Tuning a nanobody against a ParE-like toxin

One isoleucine on a helix of the target is touched by two binder loops at once, each reaching it with a phenylalanine. The target is a bacterial protein with a ParE-like toxin domain, from a type II toxin-antitoxin system, and the binder is a 123-residue nanobody. All the structures and binding outcomes here come from computation, and none has been measured.

Target sequence: MVEISVQQMPAFKKAYKKLPRSHQLLVNNAIKAIIEHPQLGEEKKGDLSGIYVYKFKVNHQEFLLAYEWCEVQRLLLALGVHENFYRDLKRQINR

Starting nanobody: QVQLQESGGGLVQPGGSLRLSCAASGDIFSLDSMGWYRQAPGHQRELVAVKRSGGSTDYTESVKGRFTISRDNARKMVYLQMNSLKPEDTAVYYCNAVLVLPGMTEEDGFHYWGQGTQVTVSS

This is the structural model for those sequences.
């Protein structure tokens, strides 16, 4: 039986930590959804190939959760709210 | 998804013993803890015993010295050896597993539950 690890990149941790407690609790539901069902997100193309993005609502605002996954890992990459999300994500992975 | 399946419940006389088993299957995460809760009719579910990945163990006071939790990480099993059973131990016993990511509190961890196994201690 192969153990699945769940890991967080620094950009994800930083974004999560800045959220108010009430938002963190709602984001936790989204984290649970994708770690249990990683196919829920949209697989990205081009520069972001192999990365998935899951869109969800926190109250009245849409949040984006970027992650990678395989059979033995869930890797949380980034968390954010807008179009700069993809630009920042591309800069993160090109390092 | 983590799936938990309990076994080993049953009817036993006061002073008797039972050994509960819980098998974890499915998408097995690096779990922070595994343990046992119980719920008697008309009561809230309460912690019985927990075994954490760091090795620490906690028991509710009423079972200390009588119950022993153990964990087989290779088989993804957790056990509850219950000795010197009393009528007040009668309850449905639930296996529990918790995943806590860095930055989350243990209170906010992701809990996984089994369906429960009945333990009845009758005089």
């Amino acid at each position: 039986m192969v153990e699945i690890s769940v890991q967080q990149m620094p950009a994800f941790k930083k974004a999560y930590k800045k959220l108010p407690r009430s938002h963190q609790l709602l984001v936790n539901n989204a984290i649970k959804a994708i770690i249990e069902h990683p196919q829920l997100g949209e697989e990205k193309k081009g520069d972001l190939s192999g990365i998935y993005v899951y869109k969800f609502k926190v109250n009245h605002q849409e949040f984006l959760l970027a992650y990678e996954w395989c059979e033995v890992q869930r890797l949380l990459l980034a968390l954010g709210v807008h179009e700069n999300f993809y630009r920042d994500l591309k800069r993160q992975i090109n390092r | 998804q983590v799936q938990l399946q309990e076994s080993g419940g049953g009817l036993v006389q006061p002073g008797g013993s039972l050994r509960l088993s819980c098998a974890a299957s499915g998408d097995i995460f690096s779990l922070d803890s595994m343990g046992w809760y119980r719920q008697a009719p008309g009561h809230q579910r309460e912690l019985v015993a927990v075994k954490r990945s760091g090795g620490s163990t906690d028991y509710t006071e009423s079972v200390k010295g009588r119950f022993t939790i153990s964990r087989d990480n290779a088989r993804k099993m957790v056990y509850l050896q219950m000795n010197s059973l009393k009528p007040e131990d009668t309850a449905v016993y639930y296996c529990n597993a918790v995943l806590v990511l860095p930055g989350m509190t243990e209170e906010d961890g992701f809990h996984y539950w089994g369906q429960g196994t009945q333990v009845t201690v009758s005089s």

Numbering runs sequentially along each chain, with no antibody scheme. That isoleucine is target I35. In the binder's CDR1, D27 touches target I4, I28 rests on M1, F29 lies against I4, V6 and I35, and S30 hydrogen bonds to E3. Binder I28 and S30 also pair their backbones with target I4, while framework K76 forms a salt bridge with target E3.

In the binder's CDR3, L101 touches target V6 and the backbone of P102 hydrogen bonds to Q8. Along the target's helical face, binder M104 meets N28, D108 pairs with R21, F110 covers N28, I31, K32 and I35, and Y112 hydrogen bonds to E36. Each mutant is compared with the parent sequence, meaning the best design so far.

Y112->F is predicted to diminish binding. The mutation removes the hydroxyl that hydrogen bonds to target E36, and the mutant has no reliable docked arrangement. That bond may matter in this particular parent, though there are no new contacts to confirm it.

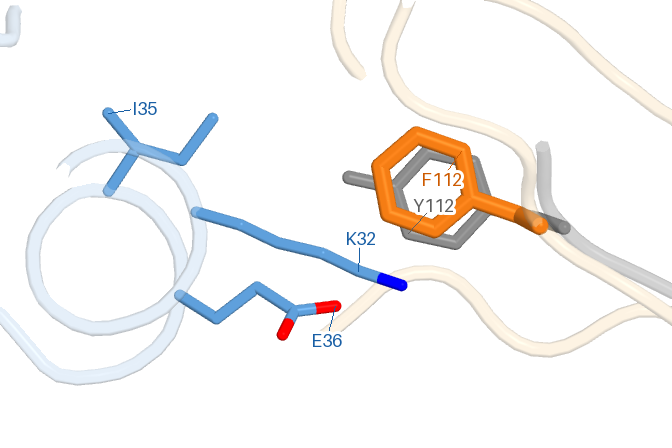
Y112->F beside target K32, I35 and E36, with the old side chain in gray, the new one in orange and target residues in blue. Dashes in these pictures mark polar contacts in a single prediction; the text counts only contacts that most of the models share.

P102->L leaves predicted binding about the same. The backbone hydrogen bond to target Q8 gives way to a contact between leucine and target K13, and binder K76 settles against E3. This looks like an even trade, so the parent keeps its proline.

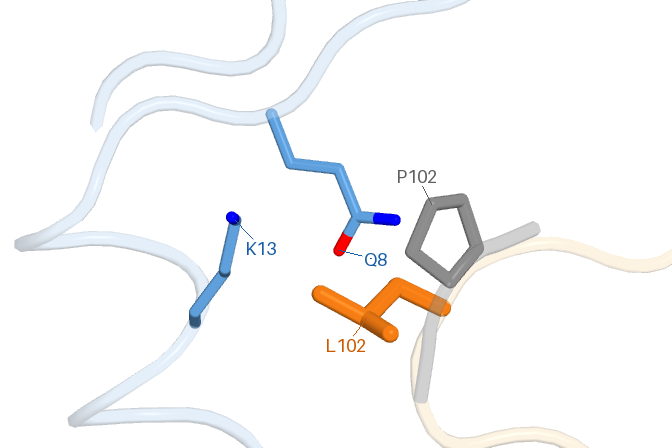
P102->L with target Q8 and K13.

With D32->Y, predicted binding is weaker. Binder D32 in CDR1 has no lasting contact with the target, yet the tyrosine mutant cannot be placed with confidence. The contacts do not explain this, although a bulky ring might disturb the loop's shape.

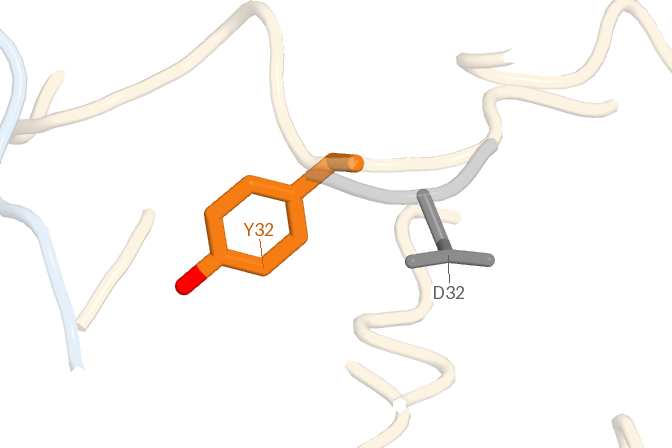
D32->Y overlaid on the parent's pose, with no target residue near enough to draw.

F29->V/L101->G/Y112->K underperforms in silico. The mutant shrinks the ring lying on target I4, V6 and I35, removes the leucine side chain from V6, and replaces the tyrosine bonded to E36. No dependable complex emerges, and the blame cannot be assigned to any one mutation.

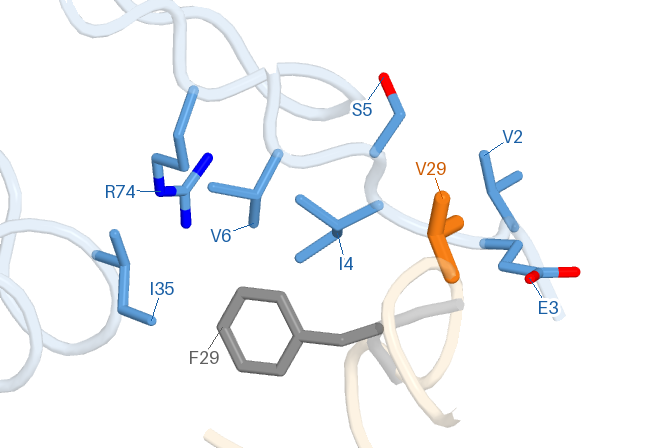
F29->V overlaid on the parent's pose, near target I4, V6, I35 and R74.

L101->Y is predicted to diminish binding. Leucine offers a compact, nonpolar partner for V6 on a target strand, whereas the tyrosine mutant's placement is uncertain. A longer, rigid ring with a polar tip may fit poorly here.

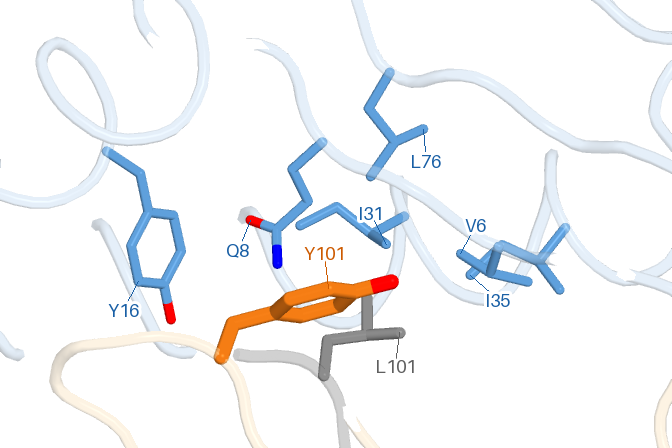
L101->Y among target V6, Q8, Y16, I31, I35 and L76.

Predicted binding is weaker for F29->I, which yields no trustworthy complex. Isoleucine is still hydrophobic, so greasiness alone seems insufficient. A side chain that branches close to the backbone probably cannot span target I4, V6 and I35 as the flat phenyl ring does.

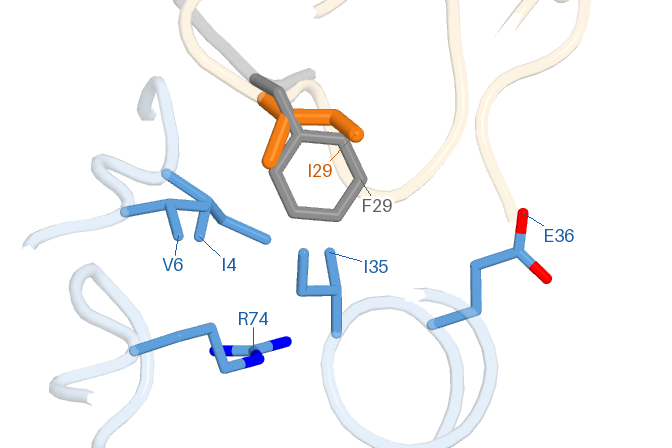
F29->I near target I4, V6, I35, E36 and R74.

D27->E makes little difference to predicted binding. The longer acid keeps the contact with target I4 and reaches R74 to form a salt bridge. Exposed ion pairs often repay little more than the cost of shedding water, which could be why this one brings no gain. D27 stays.

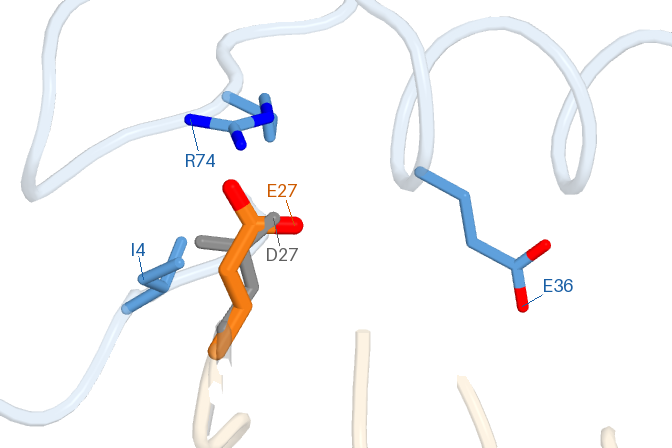
D27->E with target I4, E36 and R74.

The F110->Q mutant underperforms in silico. Phenylalanine lies across target N28, I31, K32 and I35, and with glutamine the docking becomes unreliable. An amide is plausibly a poor cover for the isoleucines and the hydrocarbon stem of the lysine.

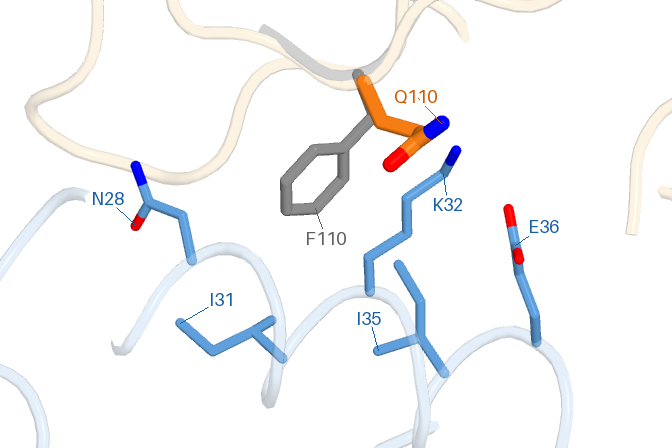
F110->Q overlaid on the parent's pose, beside target N28, I31, K32, I35 and E36.

F29->V/L101->E/F110->A is predicted to diminish binding. Both rings that meet target I35 are cut back, and an acid replaces the leucine next to V6. The mutant finds no convincing position on the target. Lost nonpolar surface is a likely cause, but the individual effects cannot be separated.

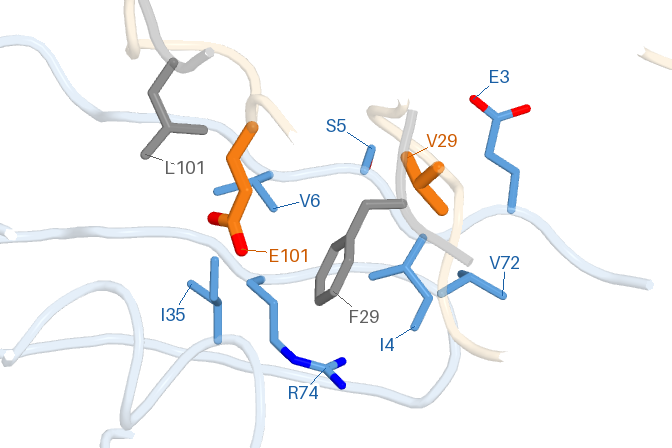
F29->V and L101->E overlaid on the parent's pose, near target I4, V6, I35 and R74.

For D27->S, predicted binding is essentially unchanged. Serine only grazes target I4, where aspartate rests against it, and the negative charge is gone. Aspartate evidently contributes little here, but with no improvement the parent sequence stands.

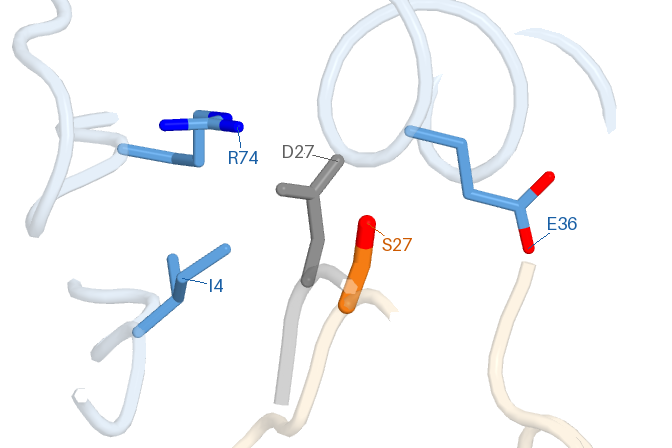
D27->S with target I4, E36 and R74.

F29->Q gives weaker predicted binding. A flexible, polar side chain replaces the ring on target I4, V6 and I35, and the complex is no longer modelled with confidence. Those hydrocarbon side chains offer an amide no hydrogen bonds to replace the ones it makes with water.

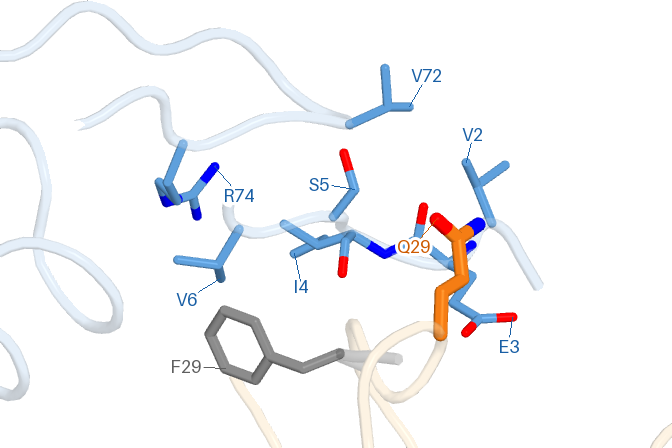
F29->Q overlaid on the parent's pose, near target E3, I4, V6 and R74.

F29->W underperforms in silico, with no well-defined binding mode. Tryptophan preserves aromatic character but adds considerable bulk. Taken with the isoleucine and glutamine mutants, this suggests that the patch formed by target I4, V6 and I35 selects for size and shape as well as hydrophobicity.

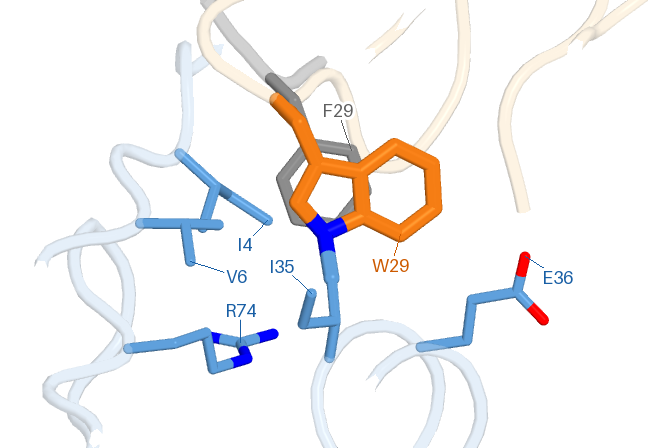
F29->W near target I4, V6, I35, E36 and R74.

Predicted binding is weaker with F110->N. As with glutamine, the ring's contacts around target I31 and I35 give way to an uncertain complex. Amides of two lengths now behave alike, which points to polarity as a problem on this stretch of helix.

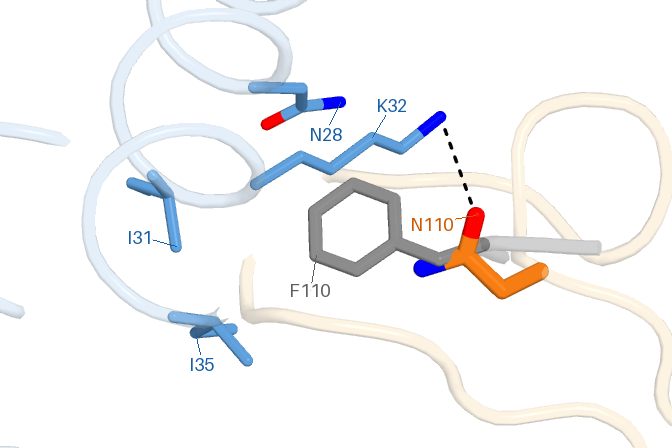
F110->N with target N28, I31, K32 and I35.

P102->D is predicted to boost binding by a large margin. Aspartate retains the backbone hydrogen bond to target Q8, and it both lies against K13 and forms a salt bridge with it. Elsewhere, binder D108 gains contact with target L25, and binder Y112 with K32. Leucine also reaches K13 without any benefit, so the gain probably comes from matching the lysine's charge while keeping the Q8 bond. This mutant becomes the parent sequence.

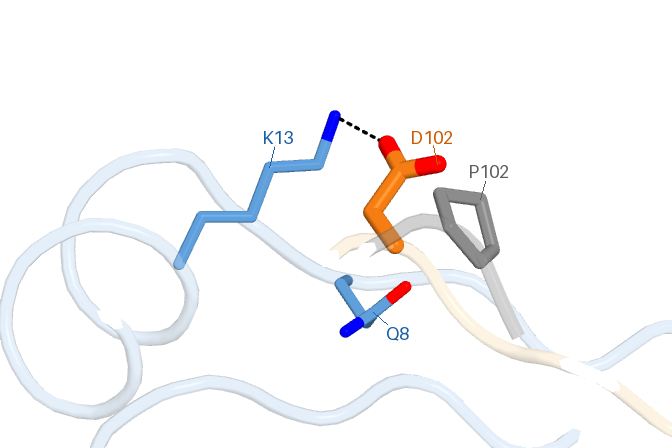
P102->D with target Q8 and K13.

F110->I performs about as well as the new parent in silico. Isoleucine keeps target I31 and K32 but lets go of N28 and I35, while binder S30 adds a backbone hydrogen bond to E3. A smaller nonpolar side chain thus appears sufficient, in contrast to the amides. The parent keeps F110.

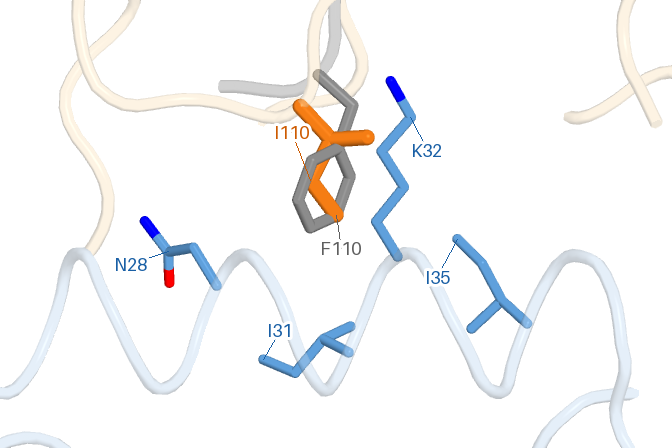
F110->I with target N28, I31, K32 and I35.

D27->M gives stronger predicted binding. Methionine holds on to target I4 and extends to touch E36. Serine shows that simply dropping the charge is not enough, and glutamate that length alone is not either, so a long, uncharged side chain seems to be what helps. M27 joins D102 in the parent sequence.

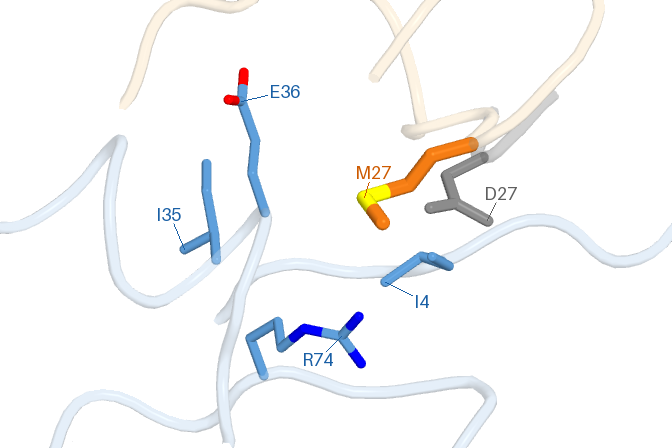
D27->M with target I4, I35, E36 and R74.

I28->L/F110->I/Y112->F outperforms that parent in silico. Binder L28 keeps the contact with target M1 and the backbone pairing with I4. I110 sits on target I31 and K32, giving up N28 and I35, and F112 lies against K32 and E36 without the tyrosine's hydrogen bond. The rest of the interface shifts too. The backbone of binder V2 now hydrogen bonds to target E36, M104 reaches Y16, and D108 gains a backbone hydrogen bond to N28. Meanwhile binder F29 loses a contact with target E36, S30 its backbone pairing with I4, and K76 its salt bridge with E3.

No single mutation can take the credit. In earlier parents, F110->I alone is neutral and Y112->F alone is unfavorable, and I28->L is never tried separately. Context evidently matters, perhaps because target E36 now has another hydrogen bond partner. All three mutations are carried forward.

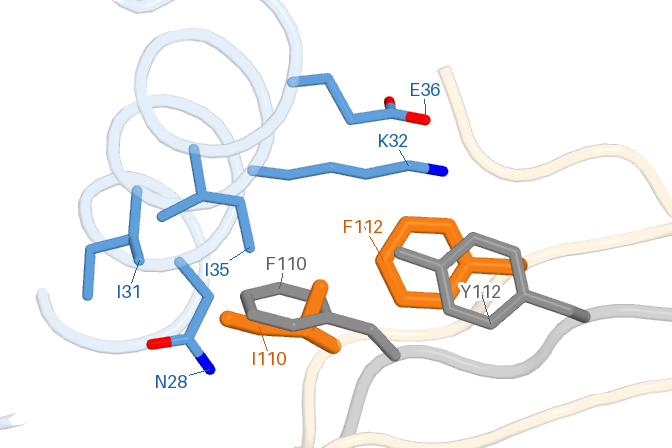
F110->I and Y112->F with target N28, I31, K32, I35 and E36.

I110->W is predicted to diminish binding sharply. Tryptophan expands the contact from target I31 and K32 to N28 and I35, and hydrogen bonds to the backbone of N28. The bonds from binder S30 to target I4 and from K76 to E3 also return. However, binder Q1 loses target H37, V2 loses its bond to E36, and M104 leaves Y16. The large ring may shift the nanobody's seating, so that richer local contact comes at the expense of the overall fit.

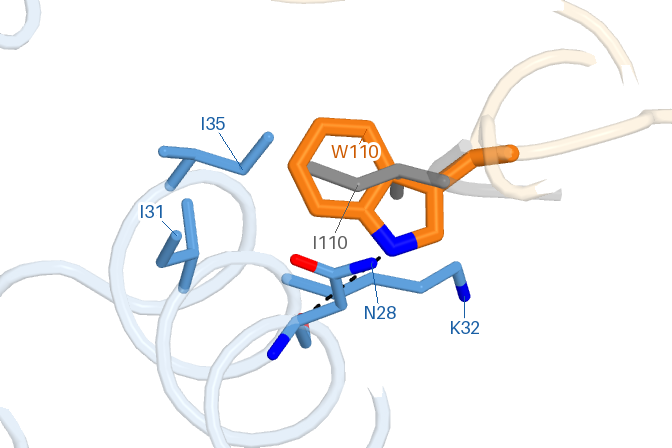
I110->W with target N28, I31, K32 and I35.

With F112->E, predicted binding is much weaker. Glutamate forms a salt bridge with target K32, but it also sits close to the negative charge of E36, where phenylalanine rests comfortably on both. Binder Q1 and V2 lose their contacts with target H37 and E36, and F29 comes off V6. New backbone pairings from binder L28 and S30, and a contact between L101 and target I31, do not compensate. Repulsion and the loss of the ring probably outweigh the ion pair.

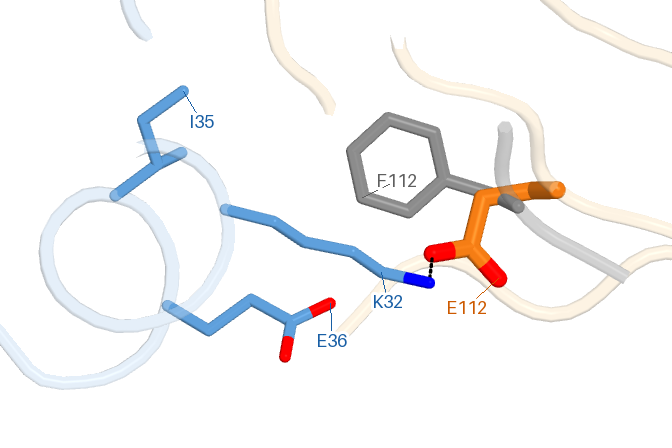
F112->E with target K32, I35 and E36.

The best design overall is therefore the one carrying D27->M/I28->L/P102->D/F110->I/Y112->F. Its predicted binding is much stronger than that of the starting nanobody, and its interface is modelled with confidence.

Final nanobody: QVQLQESGGGLVQPGGSLRLSCAASGMLFSLDSMGWYRQAPGHQRELVAVKRSGGSTDYTESVKGRFTISRDNARKMVYLQMNSLKPEDTAVYYCNAVLVLDGMTEEDGIHFWGQGTQVTVSS

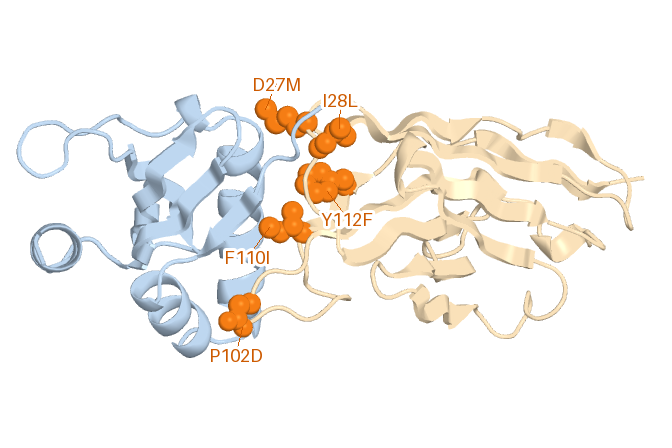
The whole final complex, with the target in pale blue, the binder in pale orange and the side chains that differ from the start as orange spheres.

For this target, the predictions favor a well-fitted nonpolar center with carefully placed charges beside it. Binder position 29 wants phenylalanine on target I4, V6 and I35, and position 101 does best with leucine on V6 among the residues tried. Position 110 wants a moderately sized hydrophobe, isoleucine or phenylalanine, over target I31 and K32. The clearest single gain is aspartate at 102, pairing with target K13 while its backbone holds Q8. Methionine suits position 27, between target I4 and E36, and position 112 favors an uncharged aromatic ring against K32 and E36, with the choice of tyrosine or phenylalanine depending on the rest of the sequence. The backbone pairing of binder 28 with target I4 and the salt bridge from D108 to R21 are present in both the starting and final designs, though neither is tested directly.

The predictions argue against tryptophan or amides at 29 and 110, isoleucine at 29, tyrosine at 32 or 101, and an acid at 112 next to target E36. They also caution against judging a mutation by one added salt bridge or a wider contact patch, since either can accompany a poorer fit across the interface as a whole.